An arginine stood near the middle of the binding site, on a helix that also exposed acidic side chains and a patch of alanines. The target was a DNA-binding GntR family transcriptional regulator from Micromonosporaceae, and the binder was an antibody Fv. Binding was never measured, so every structure and outcome described here is a computed prediction.

Target sequence: MSPYSSIYERIADEMAARIASGEFAPGAKLPTRAELCAEYEVSDFVADRVFLTLKLRGLTETVPGRGVYVKKV

Starting design: VH: QVQLVQSGAEVKKPGASVKVSCKASGYTFTSRIINWMRQAPGQGLEWMGWINPKDGQITYADKFQGRVTFTLDTSISTAYMELSRLRSDDTAVYYCARGSFGGYSGIFGYWGQGTLVTVSS VL: DVVMTQSPLSLPVTLGQPASISCRSSQSLQLLPGLNILHWYLQKPGQSPQLLIYLNSYRFSGVPDRFSGSGSGTDFTLKISRVEAEDVGVYYCMQSLQSPFTFGQGTKLEIK

Residues are numbered sequentially along each chain, without an antibody numbering scheme. In the starting model, the light chain lay along the target helix from R10 to S21 and also reached target R57. The third binding loop of the heavy chain, CDR-H3, met target E14, E23, E39, Y40 and the central arginine, R18. Each variant was made from, and compared with, the best design so far, called the incumbent.

The first variant, heavy F101->Y/light L32->M, left predicted binding essentially unchanged. In CDR-H3, the phenylalanine had packed against target E14 and Y40, whereas the tyrosine kept only E14. In CDR-L1, the longer, flexible methionine retained the leucine's contact with target R57 and added L59. A loss and a gain may have cancelled, or neither may have mattered much. The starting design remained the incumbent.

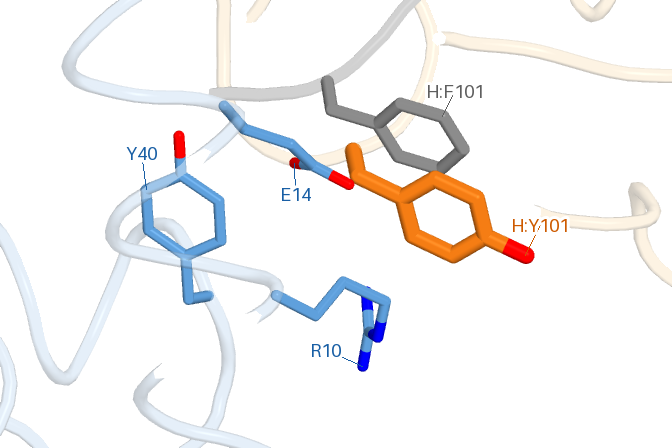
Heavy F101->Y is shown with the old side chain in gray, the new one in orange, and target R10, E14 and Y40 in blue. Here and below, any dashes link polar atoms that lie close in one sampled model; the text counts only contacts that most of the models share.

Heavy G103->S ranked about level with the incumbent and was not kept. This CDR-H3 glycine had made a backbone hydrogen bond to target E39. The serine used its backbone to bond with target E23 instead, and also rested against that residue, apparently an even trade of one acidic partner for another.

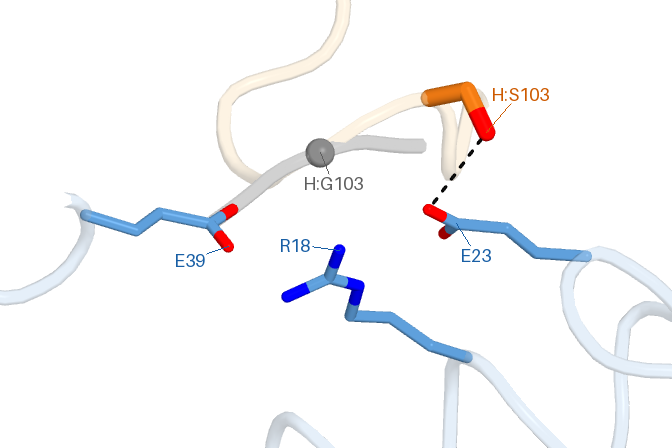
Heavy G103->S appears with target R18, E23 and E39.

Heavy G106->H was predicted to make little difference, so glycine stayed. This CDR-H3 position had lacked a steady partner, and the histidine both hydrogen-bonded to target S21 and packed against it. Heavy Y104 also gained contact with target A17, but light F101 lost its packing on S21. New contacts can amount to little when an existing one gives way.

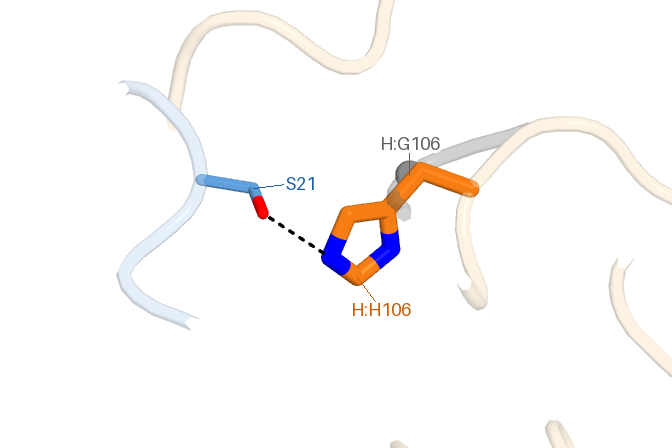
Heavy G106->H is drawn beside target S21.

With heavy I33->H/S105->A, the ranking hardly moved, and neither mutation was retained. The CDR-H1 isoleucine had only grazed target E23, while the CDR-H3 serine had brushed target R18, S21 and E23. Neither replacement made a steady contact, and there was probably little to lose at these positions in this design.

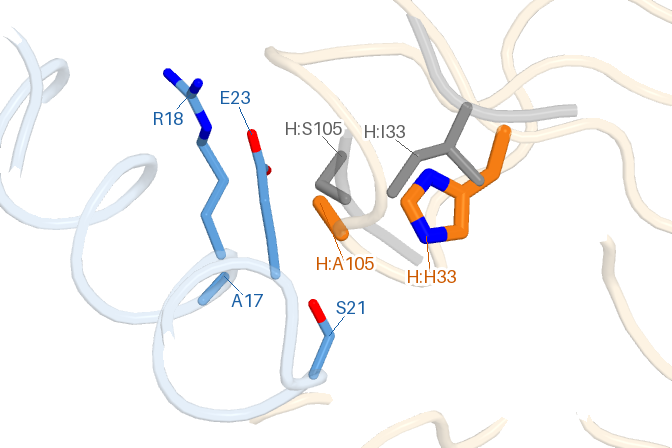
Heavy I33->H/S105->A is shown with target A17, R18, S21 and E23.

Heavy G103->V/light L97->H ranked far worse and was discarded. In the incumbent, the glycine backbone had bonded to target E39, and the CDR-L3 leucine had lightly touched target A20. The variant could not be placed reliably on the target, so its contacts offered no explanation. Branched valine may have strained a loop that tolerated serine, but the histidine could also have been responsible.

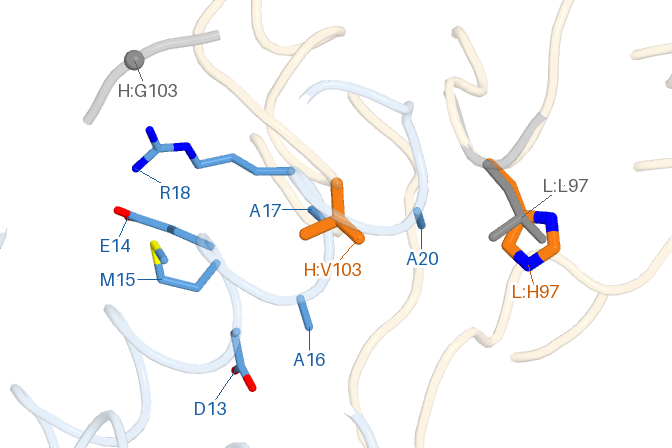
Heavy G103->V/light L97->H is laid onto the earlier design's pose, with target residues including A17, R18 and A20.

Predicted binding improved with heavy Q57->R/F101->G, which became the incumbent. In CDR-H2, the glutamine had made no steady contact, whereas the arginine hydrogen-bonded to the backbone of target G22 and E23. Arginine's length and hydrogen-bond donors suit the exposed carbonyls of a loop. Meanwhile, the glycine gave up the phenylalanine's packing on target E14 and Y40, keeping only a faint touch on E14, and heavy Y104 gained contact with target A17. The new bonds, a less crowded CDR-H3, or both could explain the gain.

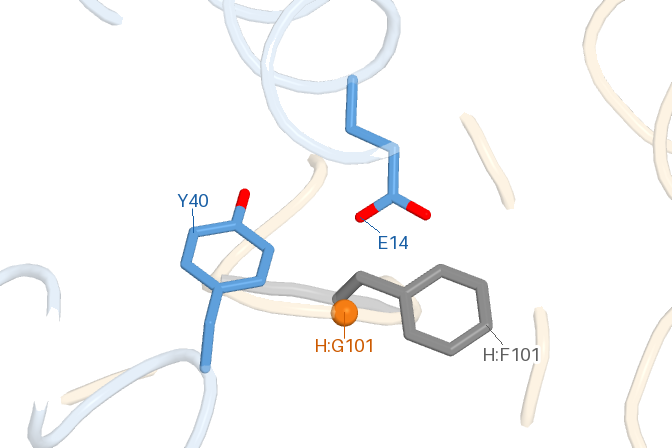
Heavy F101->G appears with target E14 and Y40.

Light Y58->F was expected to hurt binding, and the tyrosine was retained. This CDR-L2 residue had packed against target R10 and hydrogen-bonded to target D13. Phenylalanine keeps the ring but lacks the hydroxyl, which suggests that the bond to the aspartate mattered. The variant's placement was too uncertain to confirm that reading.

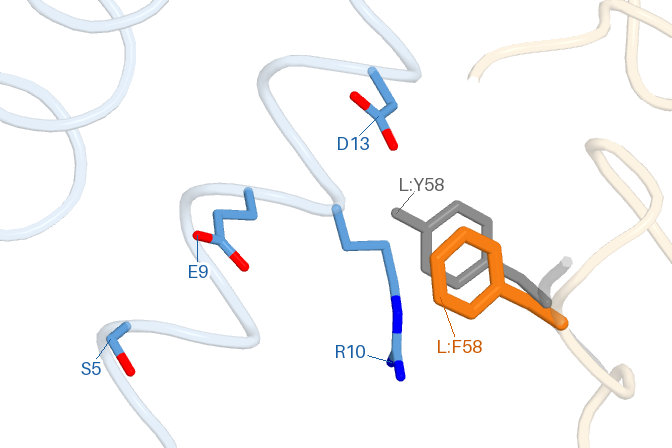
Light Y58->F is drawn with target S5, E9, R10 and D13.

Heavy R57->Q/G102->Q ranked much like the incumbent, which stayed in place. Restoring glutamine at heavy 57 removed the bonds to the target loop and left a marginal touch on G22. At heavy 102, a backbone bond to target Y40 gave way to one with target R18, and the new glutamine packed against Y40. That packing may have offset the loss of the arginine, so the variant did not settle how much heavy R57 contributed.

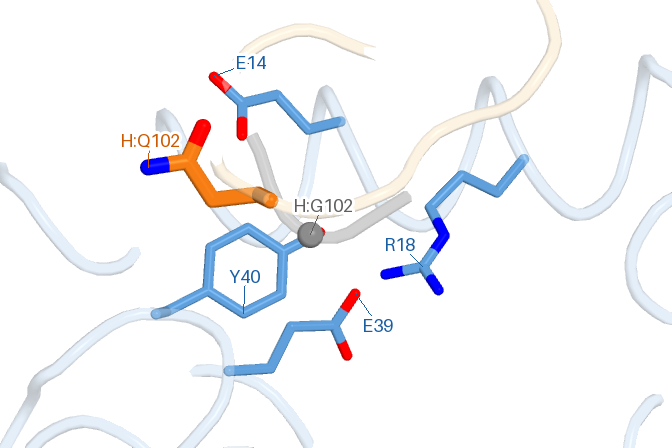
Heavy G102->Q is shown among target E14, R18, E39 and Y40.

Light L32->V ranked higher and was carried forward. The leucine had packed against target R57 alone, while the shorter valine met both R57 and L59, although heavy Y104 lost its contact with target A17. A compact, branched side chain plausibly fitted the nonpolar surface formed by the target's leucine and the stem of its arginine. Methionine had reached the same pair without a gain, but with a second mutation present, so either shape or context could account for the difference.

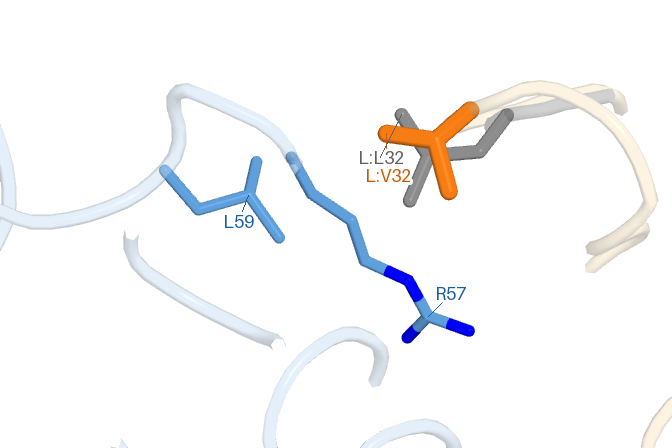
Light L32->V appears beside target R57 and L59.

Light L97->Y was predicted to be harmless, though it offered no advantage and was not adopted. Like the leucine, the tyrosine merely skimmed target A20, so the larger ring added no real packing. Heavy R57 lost its bond to the backbone of target G22 at no evident cost.

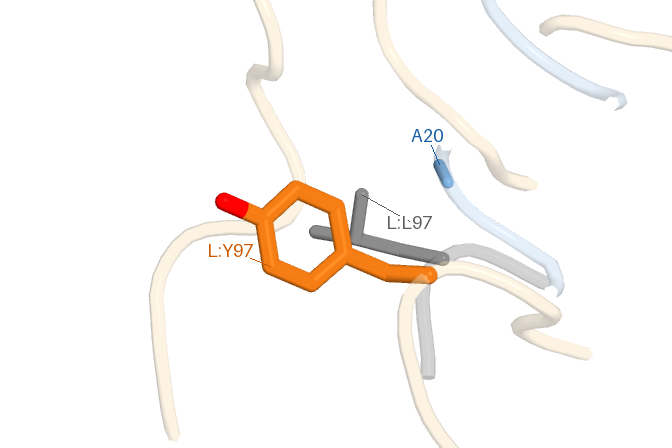
Light L97->Y is drawn with target A20.

Heavy I33->H/light L31->V reduced predicted binding and was dropped. The histidine packed against target E23, as the isoleucine by then did. In CDR-L1, however, the leucine had covered target A16 and A20, and the valine only grazed A20 and L59. Alanines project so little that their partner may need leucine's reach. Heavy I33->H had been tolerated in an earlier pairing, which cast suspicion on the valine, but heavy R57 also lost its bonds to target G22 and E23, and neither mutation was isolated.

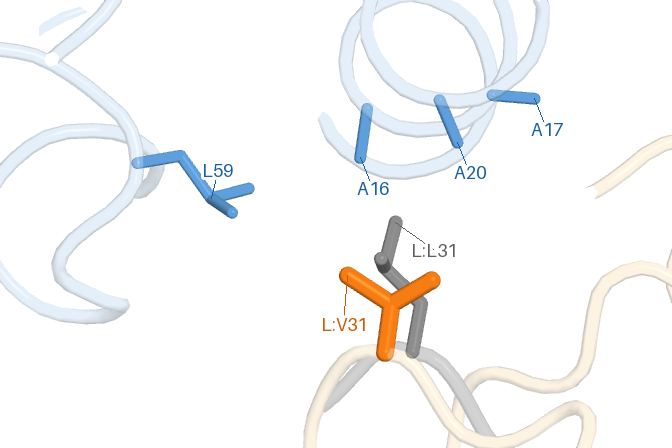
Light L31->V is shown with target A16, A17, A20 and L59.

The variant light L55->H/Y58->A ranked far lower, leaving the incumbent in place. In CDR-L2, the leucine had lain against target D13 and E14, while the tyrosine had packed against target R10 and D13 and bonded to the latter. No dependable pose emerged for the variant. Removing the ring and its hydroxyl while making a neighbor more polar probably undermined the hold on this end of the helix, though each mutation's share was unknown.

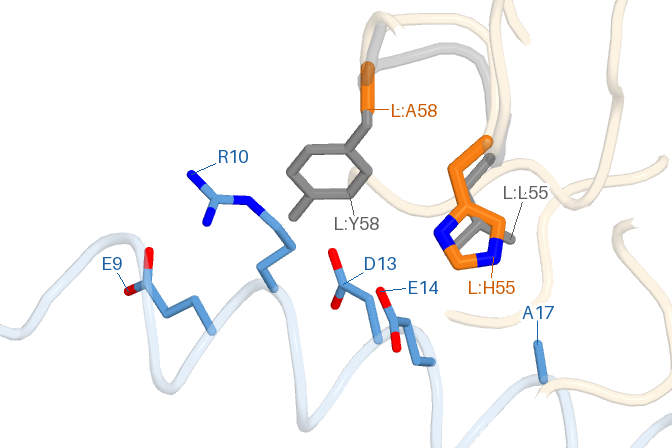
Light L55->H/Y58->A appears with target E9, R10, D13, E14 and A17.

Light Y54->H was predicted to be harmful and was rejected. Although a framework residue, the tyrosine had both packed against target E14 and hydrogen-bonded to it. Histidine made no lasting contact. It can donate a hydrogen bond too, but its shorter side chain presumably could not span the distance to the glutamate.

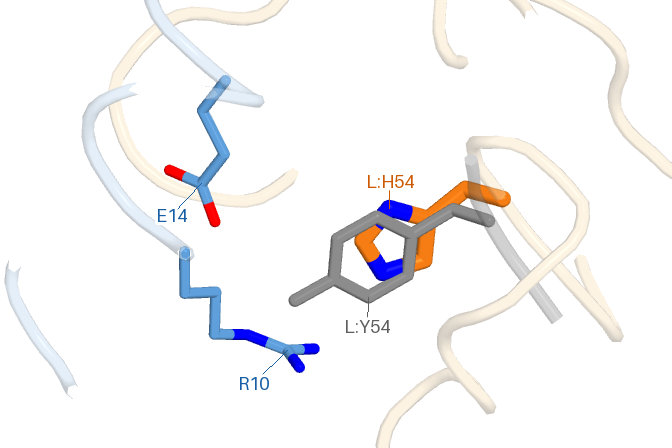
Light Y54->H is drawn beside target R10 and E14.

Heavy G102->R/S105->K ranked worse and was set aside. The arginine exchanged the glycine's backbone bond to target R18 for packing on target E39 and a bond to its backbone. The lysine, replacing a serine that had scarcely touched the target, packed against S21 and G22 and bonded to the S21 backbone. These added contacts did not explain the decline. Possible causes were the lost bond and the extra positive charge near target R18.

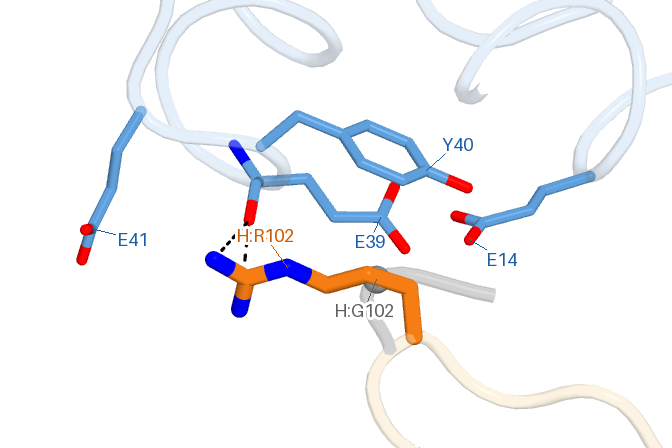
Heavy G102->R is shown with target E14, E39, Y40 and E41.

For heavy G103->W/light I37->M, predicted binding was reduced, and the incumbent stood. The glycine had been in glancing contact with target R18, E23 and E39, and the bulky tryptophan only brushed target Y40. In CDR-L1, methionine kept the isoleucine's packing on target A17 and added A20. Elsewhere, heavy S105 gained a bond to target E23, but heavy G102 lost its bond to target R18 and light L55 no longer packed on target E14. Either mutation might have caused this wider rearrangement.

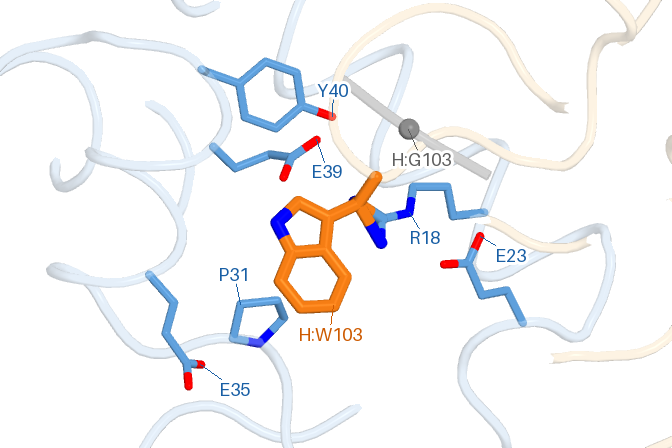
Heavy G103->W appears among target residues including R18, E23, E39 and Y40.

Heavy G103->S, tried again on this later incumbent, left predicted binding about the same and was not kept. The serine made only passing contact with target E14, R18 and Y40, much as glycine had with R18, E23 and E39. In both backgrounds, the position seemed to accept a small side chain without benefiting from it.

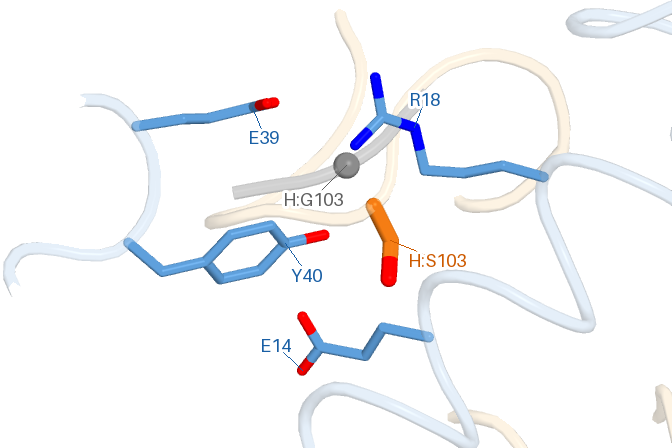
Heavy G103->S is drawn with target E14, R18, E39 and Y40.

Heavy Y104->A greatly improved predicted binding and became the incumbent. Both residues packed against target R18, so that contact alone did not explain the gain. The tyrosine had already lost its starting interactions with target E23 and its backbone bond to R18. Its ring may have become surplus bulk, with a methyl group enough to maintain the packing while letting CDR-H3 settle more comfortably.

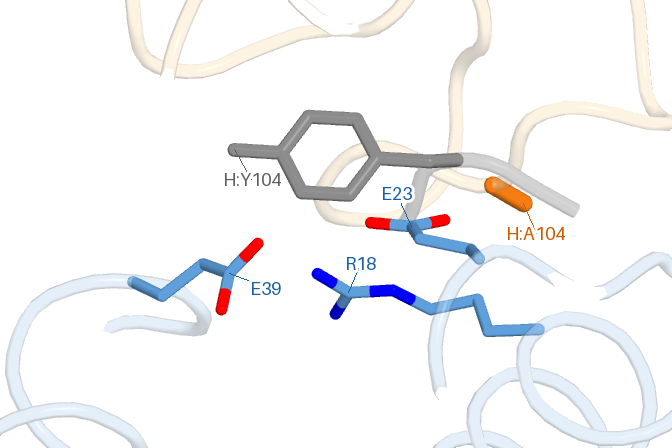
Heavy Y104->A is shown beside target R18, E23 and E39.

Heavy W50->T/G103->K ranked much worse and was not carried forward. The CDR-H2 tryptophan had rested on target G22, where the absence of a side chain leaves backbone open to a flat ring, and threonine lost that contact. The lysine only skimmed target R18, E23 and Y40, forming no salt bridge. Lost packing, a long cation beside the target's arginine, or both may have been responsible.

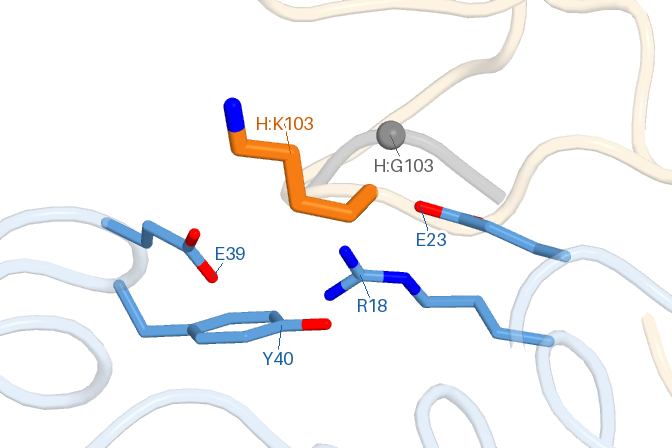
Heavy G103->K appears with target R18, E23, E39 and Y40.

The best design overall combined heavy Q57->R/F101->G/Y104->A with light L32->V. It ranked far better than the start, and its interface was predicted with confidence.

Final design: VH: QVQLVQSGAEVKKPGASVKVSCKASGYTFTSRIINWMRQAPGQGLEWMGWINPKDGRITYADKFQGRVTFTLDTSISTAYMELSRLRSDDTAVYYCARGSGGGASGIFGYWGQGTLVTVSS VL: DVVMTQSPLSLPVTLGQPASISCRSSQSLQLVPGLNILHWYLQKPGQSPQLLIYLNSYRFSGVPDRFSGSGSGTDFTLKISRVEAEDVGVYYCMQSLQSPFTFGQGTKLEIK

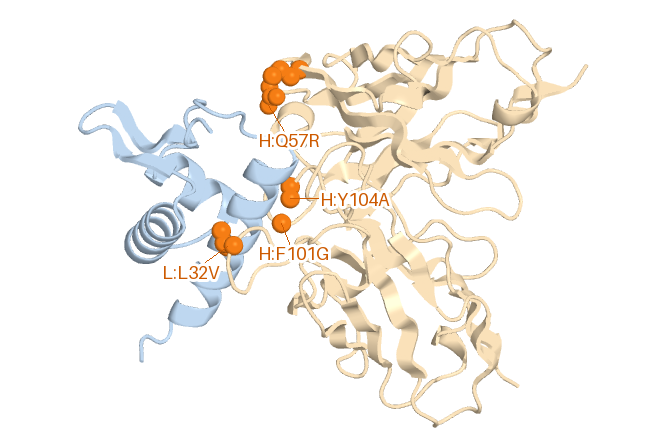
The whole final complex shows the target in pale blue, the binder in pale orange, and side chains that differ from the start as orange spheres.

Along the target helix, the predictions favored light-chain tyrosines that bonded to acidic residues: light Y54 to target E14, and light Y58 to target D13. Aliphatic side chains supplied the surrounding packing, with light L35 and L55 over the acidic stretch, light L31 and I37 over the alanines, and a compact light V32 against target R57 and L59. Light F101 covered target S21.

In the heavy chain, they favored small residues from positions 101 to 104. Heavy G101 and G102 bonded through their backbones to target Y40 and R18, respectively, and heavy A104 packed against R18. Around them, heavy W50 and I33 rested on target G22 and E23, heavy R57 bonded to that loop's backbone, heavy S105 bonded to target S21 and E23, and heavy R32 formed a salt bridge with target E39.

The clearest thing to avoid was replacing light Y54 or Y58. On the weaker evidence of paired mutations, the predictions also disfavored shortening light L31 or heavy W50, putting anything larger than serine at heavy 103, and adding positive charge to CDR-H3 near target R18.